A phenylalanine on one helix of the target is the most distinctive residue of this binding site, which also takes in several neighbouring loops. The target is a response regulator receiver domain-containing protein from Belnapia rosea, and the binder is a 72-residue helical miniprotein. Every structure and binding effect described here is computed rather than measured.

Target sequence: MPRRILVIEDEAFIAMLMEDTLLEAGYEVLTANNGETALRLAQSVSRLTAVVTGIDLSGGMTGQAVIRSLRQTMPGLPVVVVTGFHPSAREADLRGIGGPTTRLEKPVAPEALLAGLAEVLADPHSRACRQLRRTRAAPSNDGSAW

Starting binder sequence: RRLSRAELREAWERMEAIHEEVLREARASGDPEAIAGVRYAWGGGRPSARESRASHRAYRRRLRRLERKFSR

This is the structural model for those sequences.
Amino acid sequence: MPRRILVIEDEAFIAMLMEDTLLEAGYEVLTANNGETALRLAQSVSRLTAVVTGIDLSGGMTGQAVIRSLRQTMPGLPVVVVTGFHPSAREADLRGIGGPTTRLEKPVAPEALLAGLAEVLADPHSRACRQLRRTRAAPSNDGSAW
Amino acid sequence: RRLSRAELREAWERMEAIHEEVLREARASGDPEAIAGVRYAWGGGRPSARESRASHRAYRRRLRRLERKFSR
């Protein structure tokens, strides 16, 4: 099965570049331009392999807030954060975020995006999270009923 | 619609060139807030300072022009 990536990016051109890069690499891709939409999309699917997200998203939700919300039901969900903030900036603070996480700094090349994604997907905790999500989703899900 | 491999490579290259150009302009202004505005644009940031907002808008405007080139 193709691995499904949720891309969260409020700049349409950047989102298109990320989406097409991931599609070319063989991933399935969902795209959201804000945190609230991202949460709805994640709830609408039976599986989610990883997330690529910015930090300061449209609609007032931060990428960190989205990650924390998603990890309430998928604690080891792999995440790549793409940001222009300095590593020491409060906005870029990922301490205590949980789960497999890597940070990519601007400017991001397509190769760095793919390598960062591969890194978080190889984390042993990501596999455990995926198994947990499958178990939790079983009671109410029908692939057609979503 | 999905970009071809060649189009995708070109689009990434042109976006990086825009980033460098806007950053160069921000540095020439001598204002650290202008530089911050360019850096926040990639993270989806909403800069609070006037100079950050101006350079952020300049970057986003150039991205929108580039997007029209690759949208069909």

That phenylalanine, F13, is met by the binder's first and third helices, while the second helix lies near the target's F85 and K106. Each candidate is compared with the parent sequence, the best design up to that point.

The first candidate carries E67Y in the third helix, where the glutamate rests on the target's F13, close to the like charge of target E11. The mutation is predicted to improve binding, and this becomes the parent sequence. The tyrosine lies against target A12, F13 and M16, so it probably both relieves repulsion and covers more nonpolar surface.

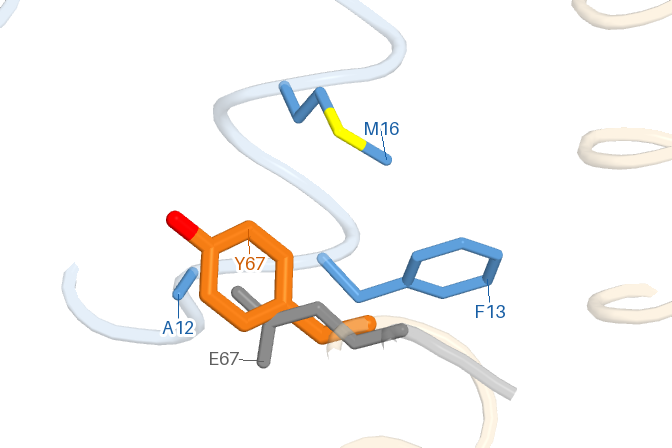
E67Y beside target A12, F13 and M16, with the old side chain gray, the new one orange and target residues blue. The close-ups each come from a single predicted structure, whose polar contacts are dashed; only those that persist from model to model count as bonds in the text.

L8K and Y67L come next, replacing that tyrosine and a first-helix leucine that touches target L17, D20 and T21. Predicted binding is severely impaired, and no reliable bound arrangement emerges. A charge beside target L17 and a smaller side chain over F13 could each be responsible.

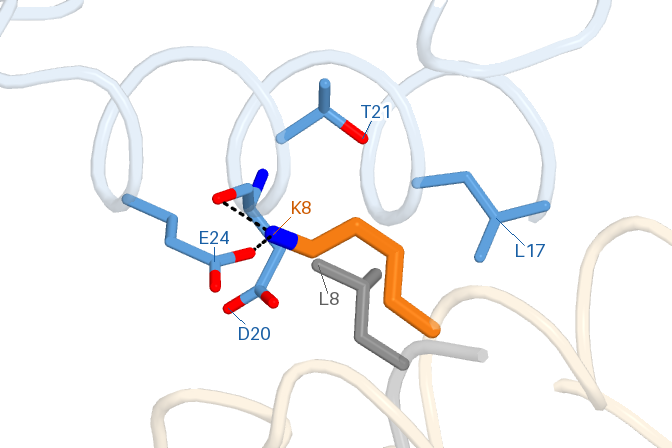
L8K with target L17, D20, T21 and E24.

Another candidate pairs L3Q with Y67F. The binder's L3, in the opening loop, hydrogen-bonds through its backbone to target D20, and Y67 covers target A12, F13 and M16. Together the mutations are predicted to impair binding greatly, leaving the binder's placement uncertain. Either the leucine side chain or the tyrosine hydroxyl may matter, but the earlier contacts do not explain so large a loss.

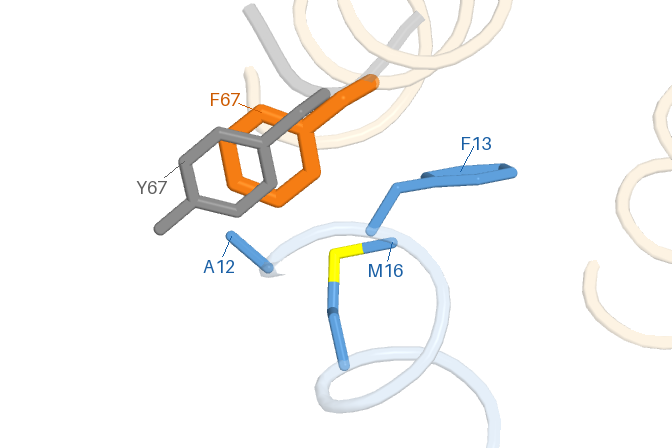
Y67F with target A12, F13 and M16.

R2H and W12L alter an arginine lying on target L23 and a first-helix tryptophan that touches target L17, A109 and P110 and hydrogen-bonds to T21. Modelled binding is far poorer, with no dependable complex. Leucine lacks tryptophan's reach and hydrogen-bond donor, which makes W12L the likelier cause, although it is not tested alone.

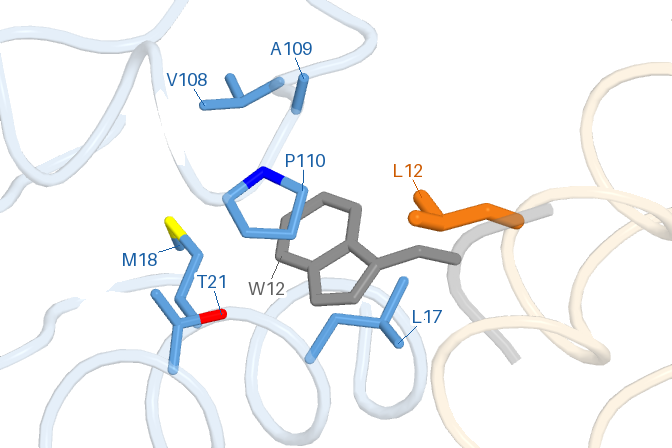
W12L with target L17, M18, T21, V108, A109 and P110.

The combination of A11D and Y67E changes two binder residues that both contact the target's F13. It is predicted to impair binding heavily, and the binder finds no convincing position. Since Y67E merely restores the starting residue, suspicion also falls on A11D, which would put a carboxylate against the aromatic ring.

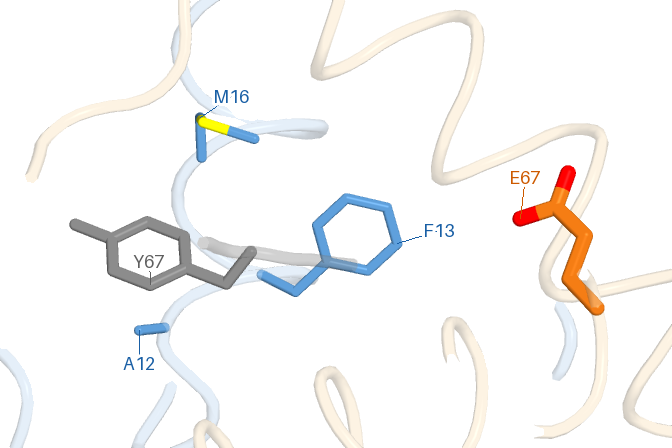
Y67E, overlaid on the parent's bound arrangement, with target A12, F13 and M16.

A11G removes the methyl group with which the binder's first helix meets target F13. Predicted binding is essentially unchanged, and the parent sequence is kept. Glycine only grazes target F13 and L17, suggesting that the methyl contributes little.

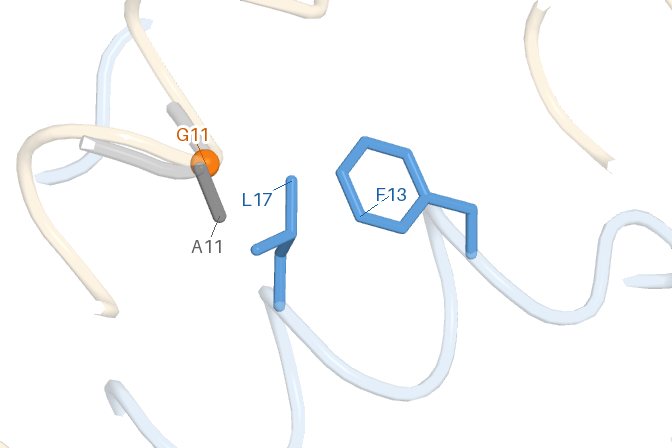
A11G with target F13 and L17.

In the loop after the second helix, G43N replaces a glycine in faint contact with target I55 and D56. The prediction stays about level, so the mutation is not retained. Asparagine hydrogen-bonds to target T83 and rests against T83 and F85, but the cost of shedding water from its amide may cancel these gains.

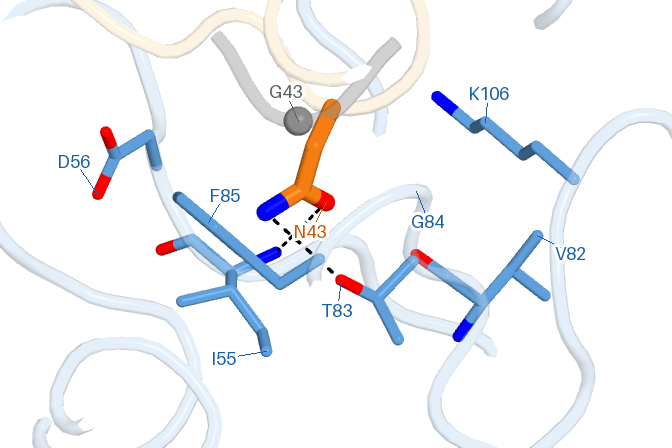
G43N with nearby target residues, including D56, T83 and F85.

A36L and W42L both fall in the second helix, where the alanine has no lasting contact and the tryptophan leans on target K106 and P107. The pair is predicted to improve binding greatly, and both mutations enter the parent sequence. L36 still makes no steady contact, whereas L42 touches target K106 and hydrogen-bonds through its backbone to G84 and K106. The binder's R39 also gains a salt bridge to target E105, though some contacts elsewhere are lost. A smaller residue at 42 may let the helix settle against these loops, but L36 could also help by stabilising the binder.

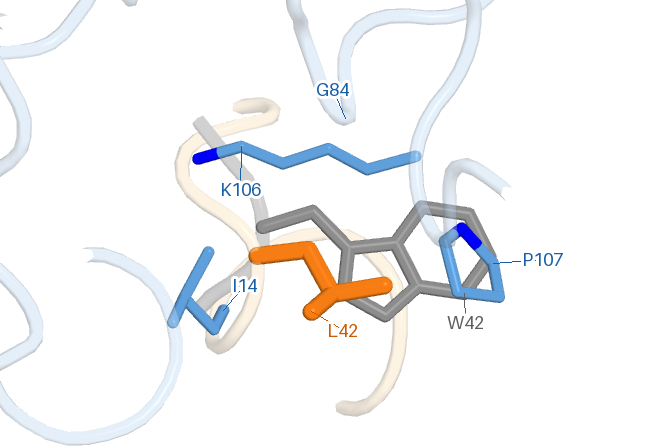
W42L with target I14, G84, K106 and P107.

G43S returns to the binder's loop glycine, which now brushes target D56, T83, G84 and F85. Serine is predicted to impair binding, even though it hydrogen-bonds to target D56, T83 and G84 and touches F85. The contacts do not explain the loss, but as with asparagine, added polar bonds bring no predicted benefit here.

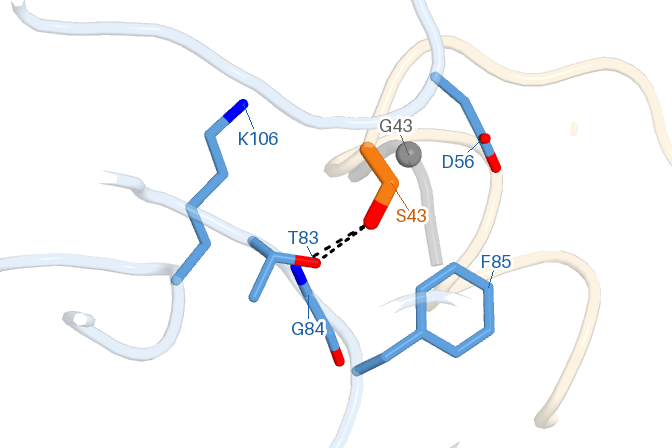
G43S with target D56, T83, G84, F85 and K106.

R39Q and L42Y change the second helix again. The arginine hydrogen-bonds to the backbone of target G84, lies on H86 and pairs with E105, while the leucine bonds to target G84 and K106. This candidate fares worse in the prediction. Tyrosine reaches target I14, P107 and V108 and keeps the bond to K106, but glutamine only touches G84. Losing the salt bridge and the hydrogen bonds to G84 plausibly outweighs the extra packing.

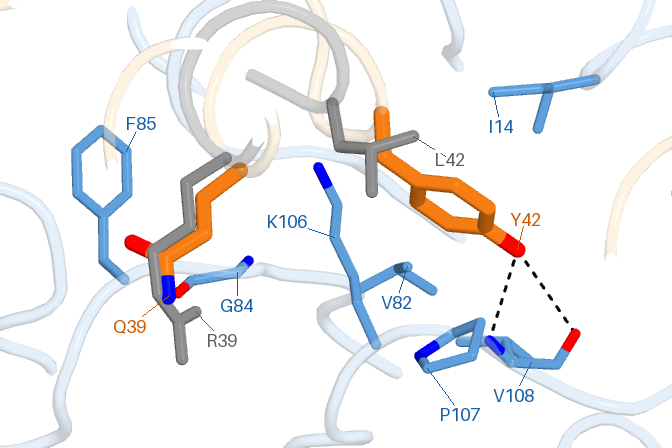
L42Y and R39Q with nearby target residues, including I14, G84, K106, P107 and V108.

R39P alone replaces the arginine that links the binder to target G84, H86 and E105. It is predicted to impair binding. Proline sits against target G84 and F85 but can supply neither the charge nor the hydrogen bond, and it may also distort the helix.

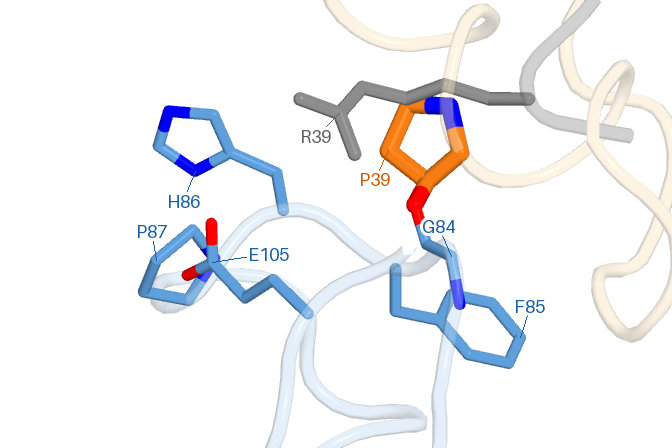
R39P with target G84, F85, H86, P87 and E105.

The same mutation is then joined by A11G, which trims the alanine facing target F13. Computed binding again falls below that of the parent sequence. P39 touches only target G84, and G11 skims F13 and L17. Given the earlier single mutations, the loss of arginine probably accounts for the result.

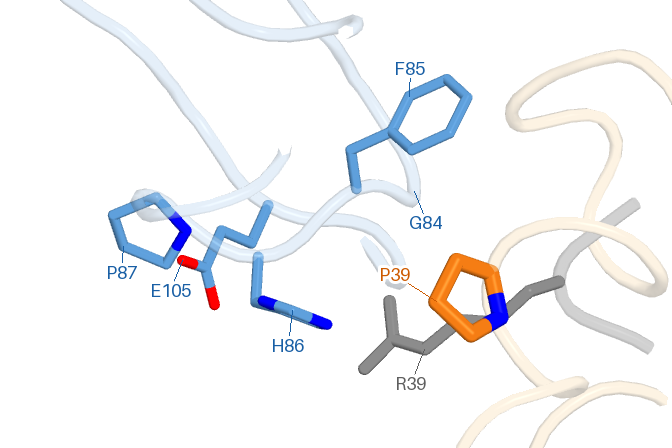
R39P, in the candidate with A11G, beside target G84, F85, H86, P87 and E105.

M15L replaces a first-helix methionine that spans target F13, I14 and L17. The model predicts impaired binding. Leucine keeps F13 and L17 but misses I14, and the binder's R39 loses its bonds to target G84 and E105. A shorter, branched side chain may seat the binder differently, with effects beyond its own neighbourhood.

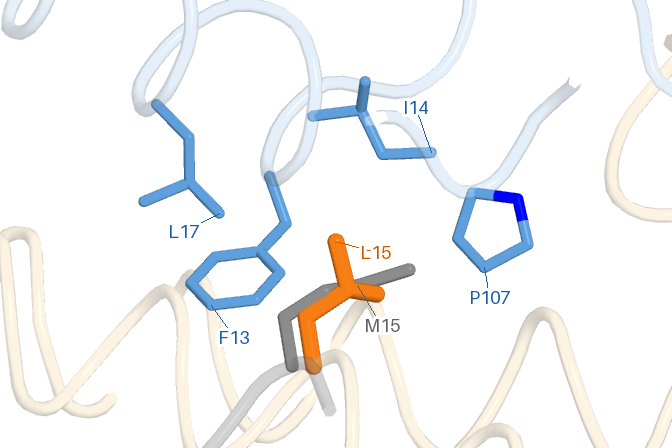
M15L with target F13, I14, L17 and P107.

E16F and R57D, in the first and third helices, replace residues without persistent target contacts. They are predicted to improve binding, and both are carried forward. F16 lies across target P107, V108 and A109, while D57 remains out of contact. The binder's R60 regains a salt bridge to target E11, although M15 loses touch with target I14. Covering a nonpolar stretch of loop with a ring is the most direct explanation, but an indirect effect of D57 cannot be excluded.

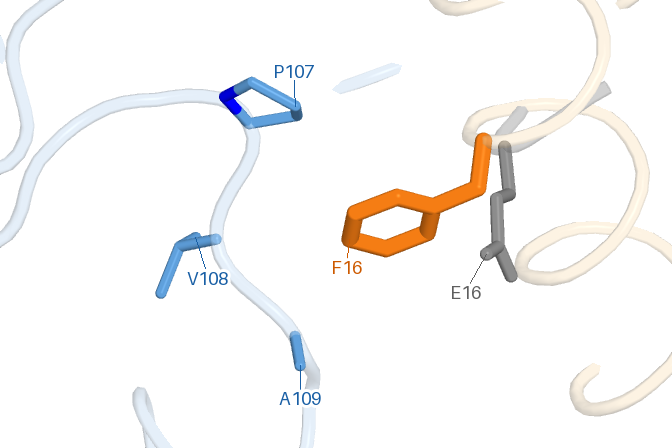
E16F with target P107, V108 and A109.

F16R and R39A exchange that phenylalanine and the arginine paired with target E105. Binding is expected to weaken. R16 makes no lasting contact, A39 touches only target F85, and the binder's L42 loses its backbone bond to target G84. Both the nonpolar cover and the salt bridge to E105 are gone, and either could explain the decline.

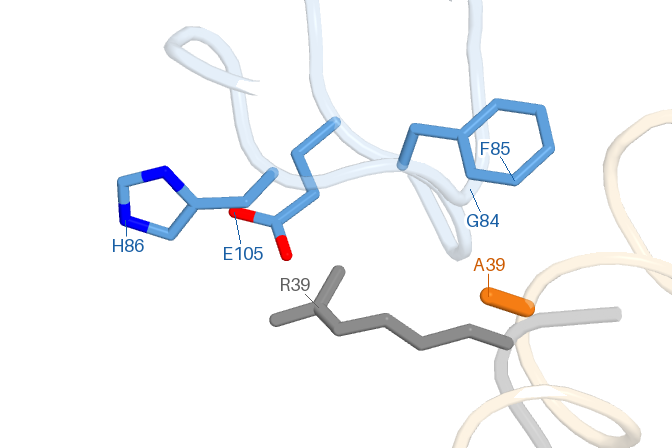
R39A with target G84, F85, H86 and E105.

M15L reappears alongside L63M. The binder's M15 now touches target F13, L17 and P107, and L63, in the third helix, touches target E11 and F13. The pair is predicted to impair binding. M63 extends to target I14, but L15 does not reach P107, and R39 again loses its salt bridge to target E105. The repetition suggests that leucine at 15 disturbs how the second helix is held.

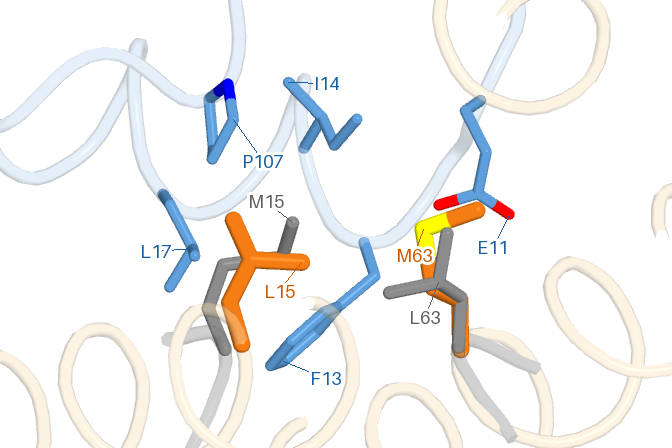
M15L and L63M with target E11, F13, I14, L17 and P107.

R39P and R46P replace the binder arginines that form salt bridges with target E105 and D56, respectively. Predicted binding drops sharply. The binder shifts on the target, P39 barely meets target G84 and K106, and P46 has no steady partner. Removing both anchors while constraining the backbone probably unseats this side of the interface.

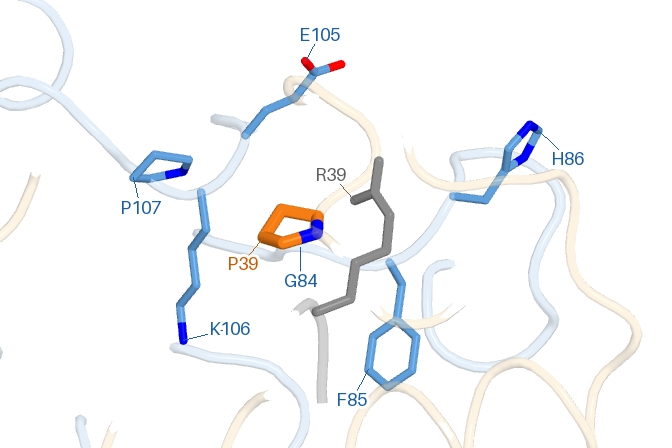
R39P with target G84, F85, H86, E105, K106 and P107.

Y67R replaces the tyrosine lying over target A12, F13 and M16. Arginine is predicted to impair binding. It touches the same residues, but the binder's R60 loses its salt bridge to target E11. A flexible, charged chain probably covers this nonpolar patch less well than a ring, consistent with tyrosine's earlier advantage over glutamate.

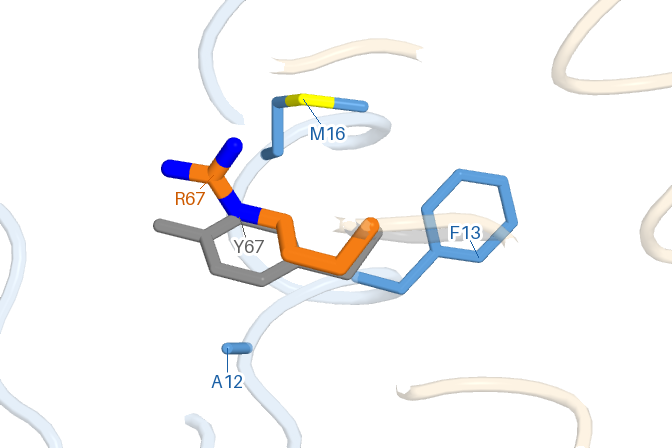
Y67R with target A12, F13 and M16.

The best design overall carries E16F, A36L, W42L, R57D and E67Y. Its interface is modelled with confidence, and it is predicted to bind far better than the starting design.

Final binder sequence: RRLSRAELREAWERMFAIHEEVLREARASGDPEAILGVRYALGGGRPSARESRASHDAYRRRLRRLYRKFSR

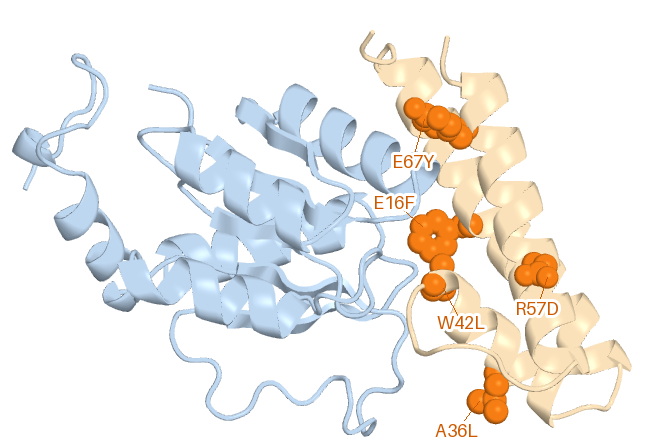
The whole final complex, with the target pale blue, the binder pale orange and side chains that differ from the start as orange spheres.

For this target, the predictions favor a nonpolar surround for F13 and L17, supplied by the binder's L8, W12, M15, L63, L66, Y67 and F70. Tyrosine is preferred to a charged residue at 67, and methionine to leucine at 15, while alanine or glycine serves at 11. On evidence from paired mutations, they also favor tryptophan at 12, an aromatic ring at 16 over target P107 to A109, and leucine rather than a bulky aromatic at 42, where the backbone bonds to target G84 and K106.

Around this core, the favored design places R5, R39, R46 and R60 opposite the target's acidic E24, E105, D56 and E11. The support is strongest for R39, since every candidate that replaces it has weaker predicted binding. The predictions argue against charges on the nonpolar patch, prolines in place of the anchoring arginines, and polar side chains at 43, where extra hydrogen bonds offer no advantage over glycine.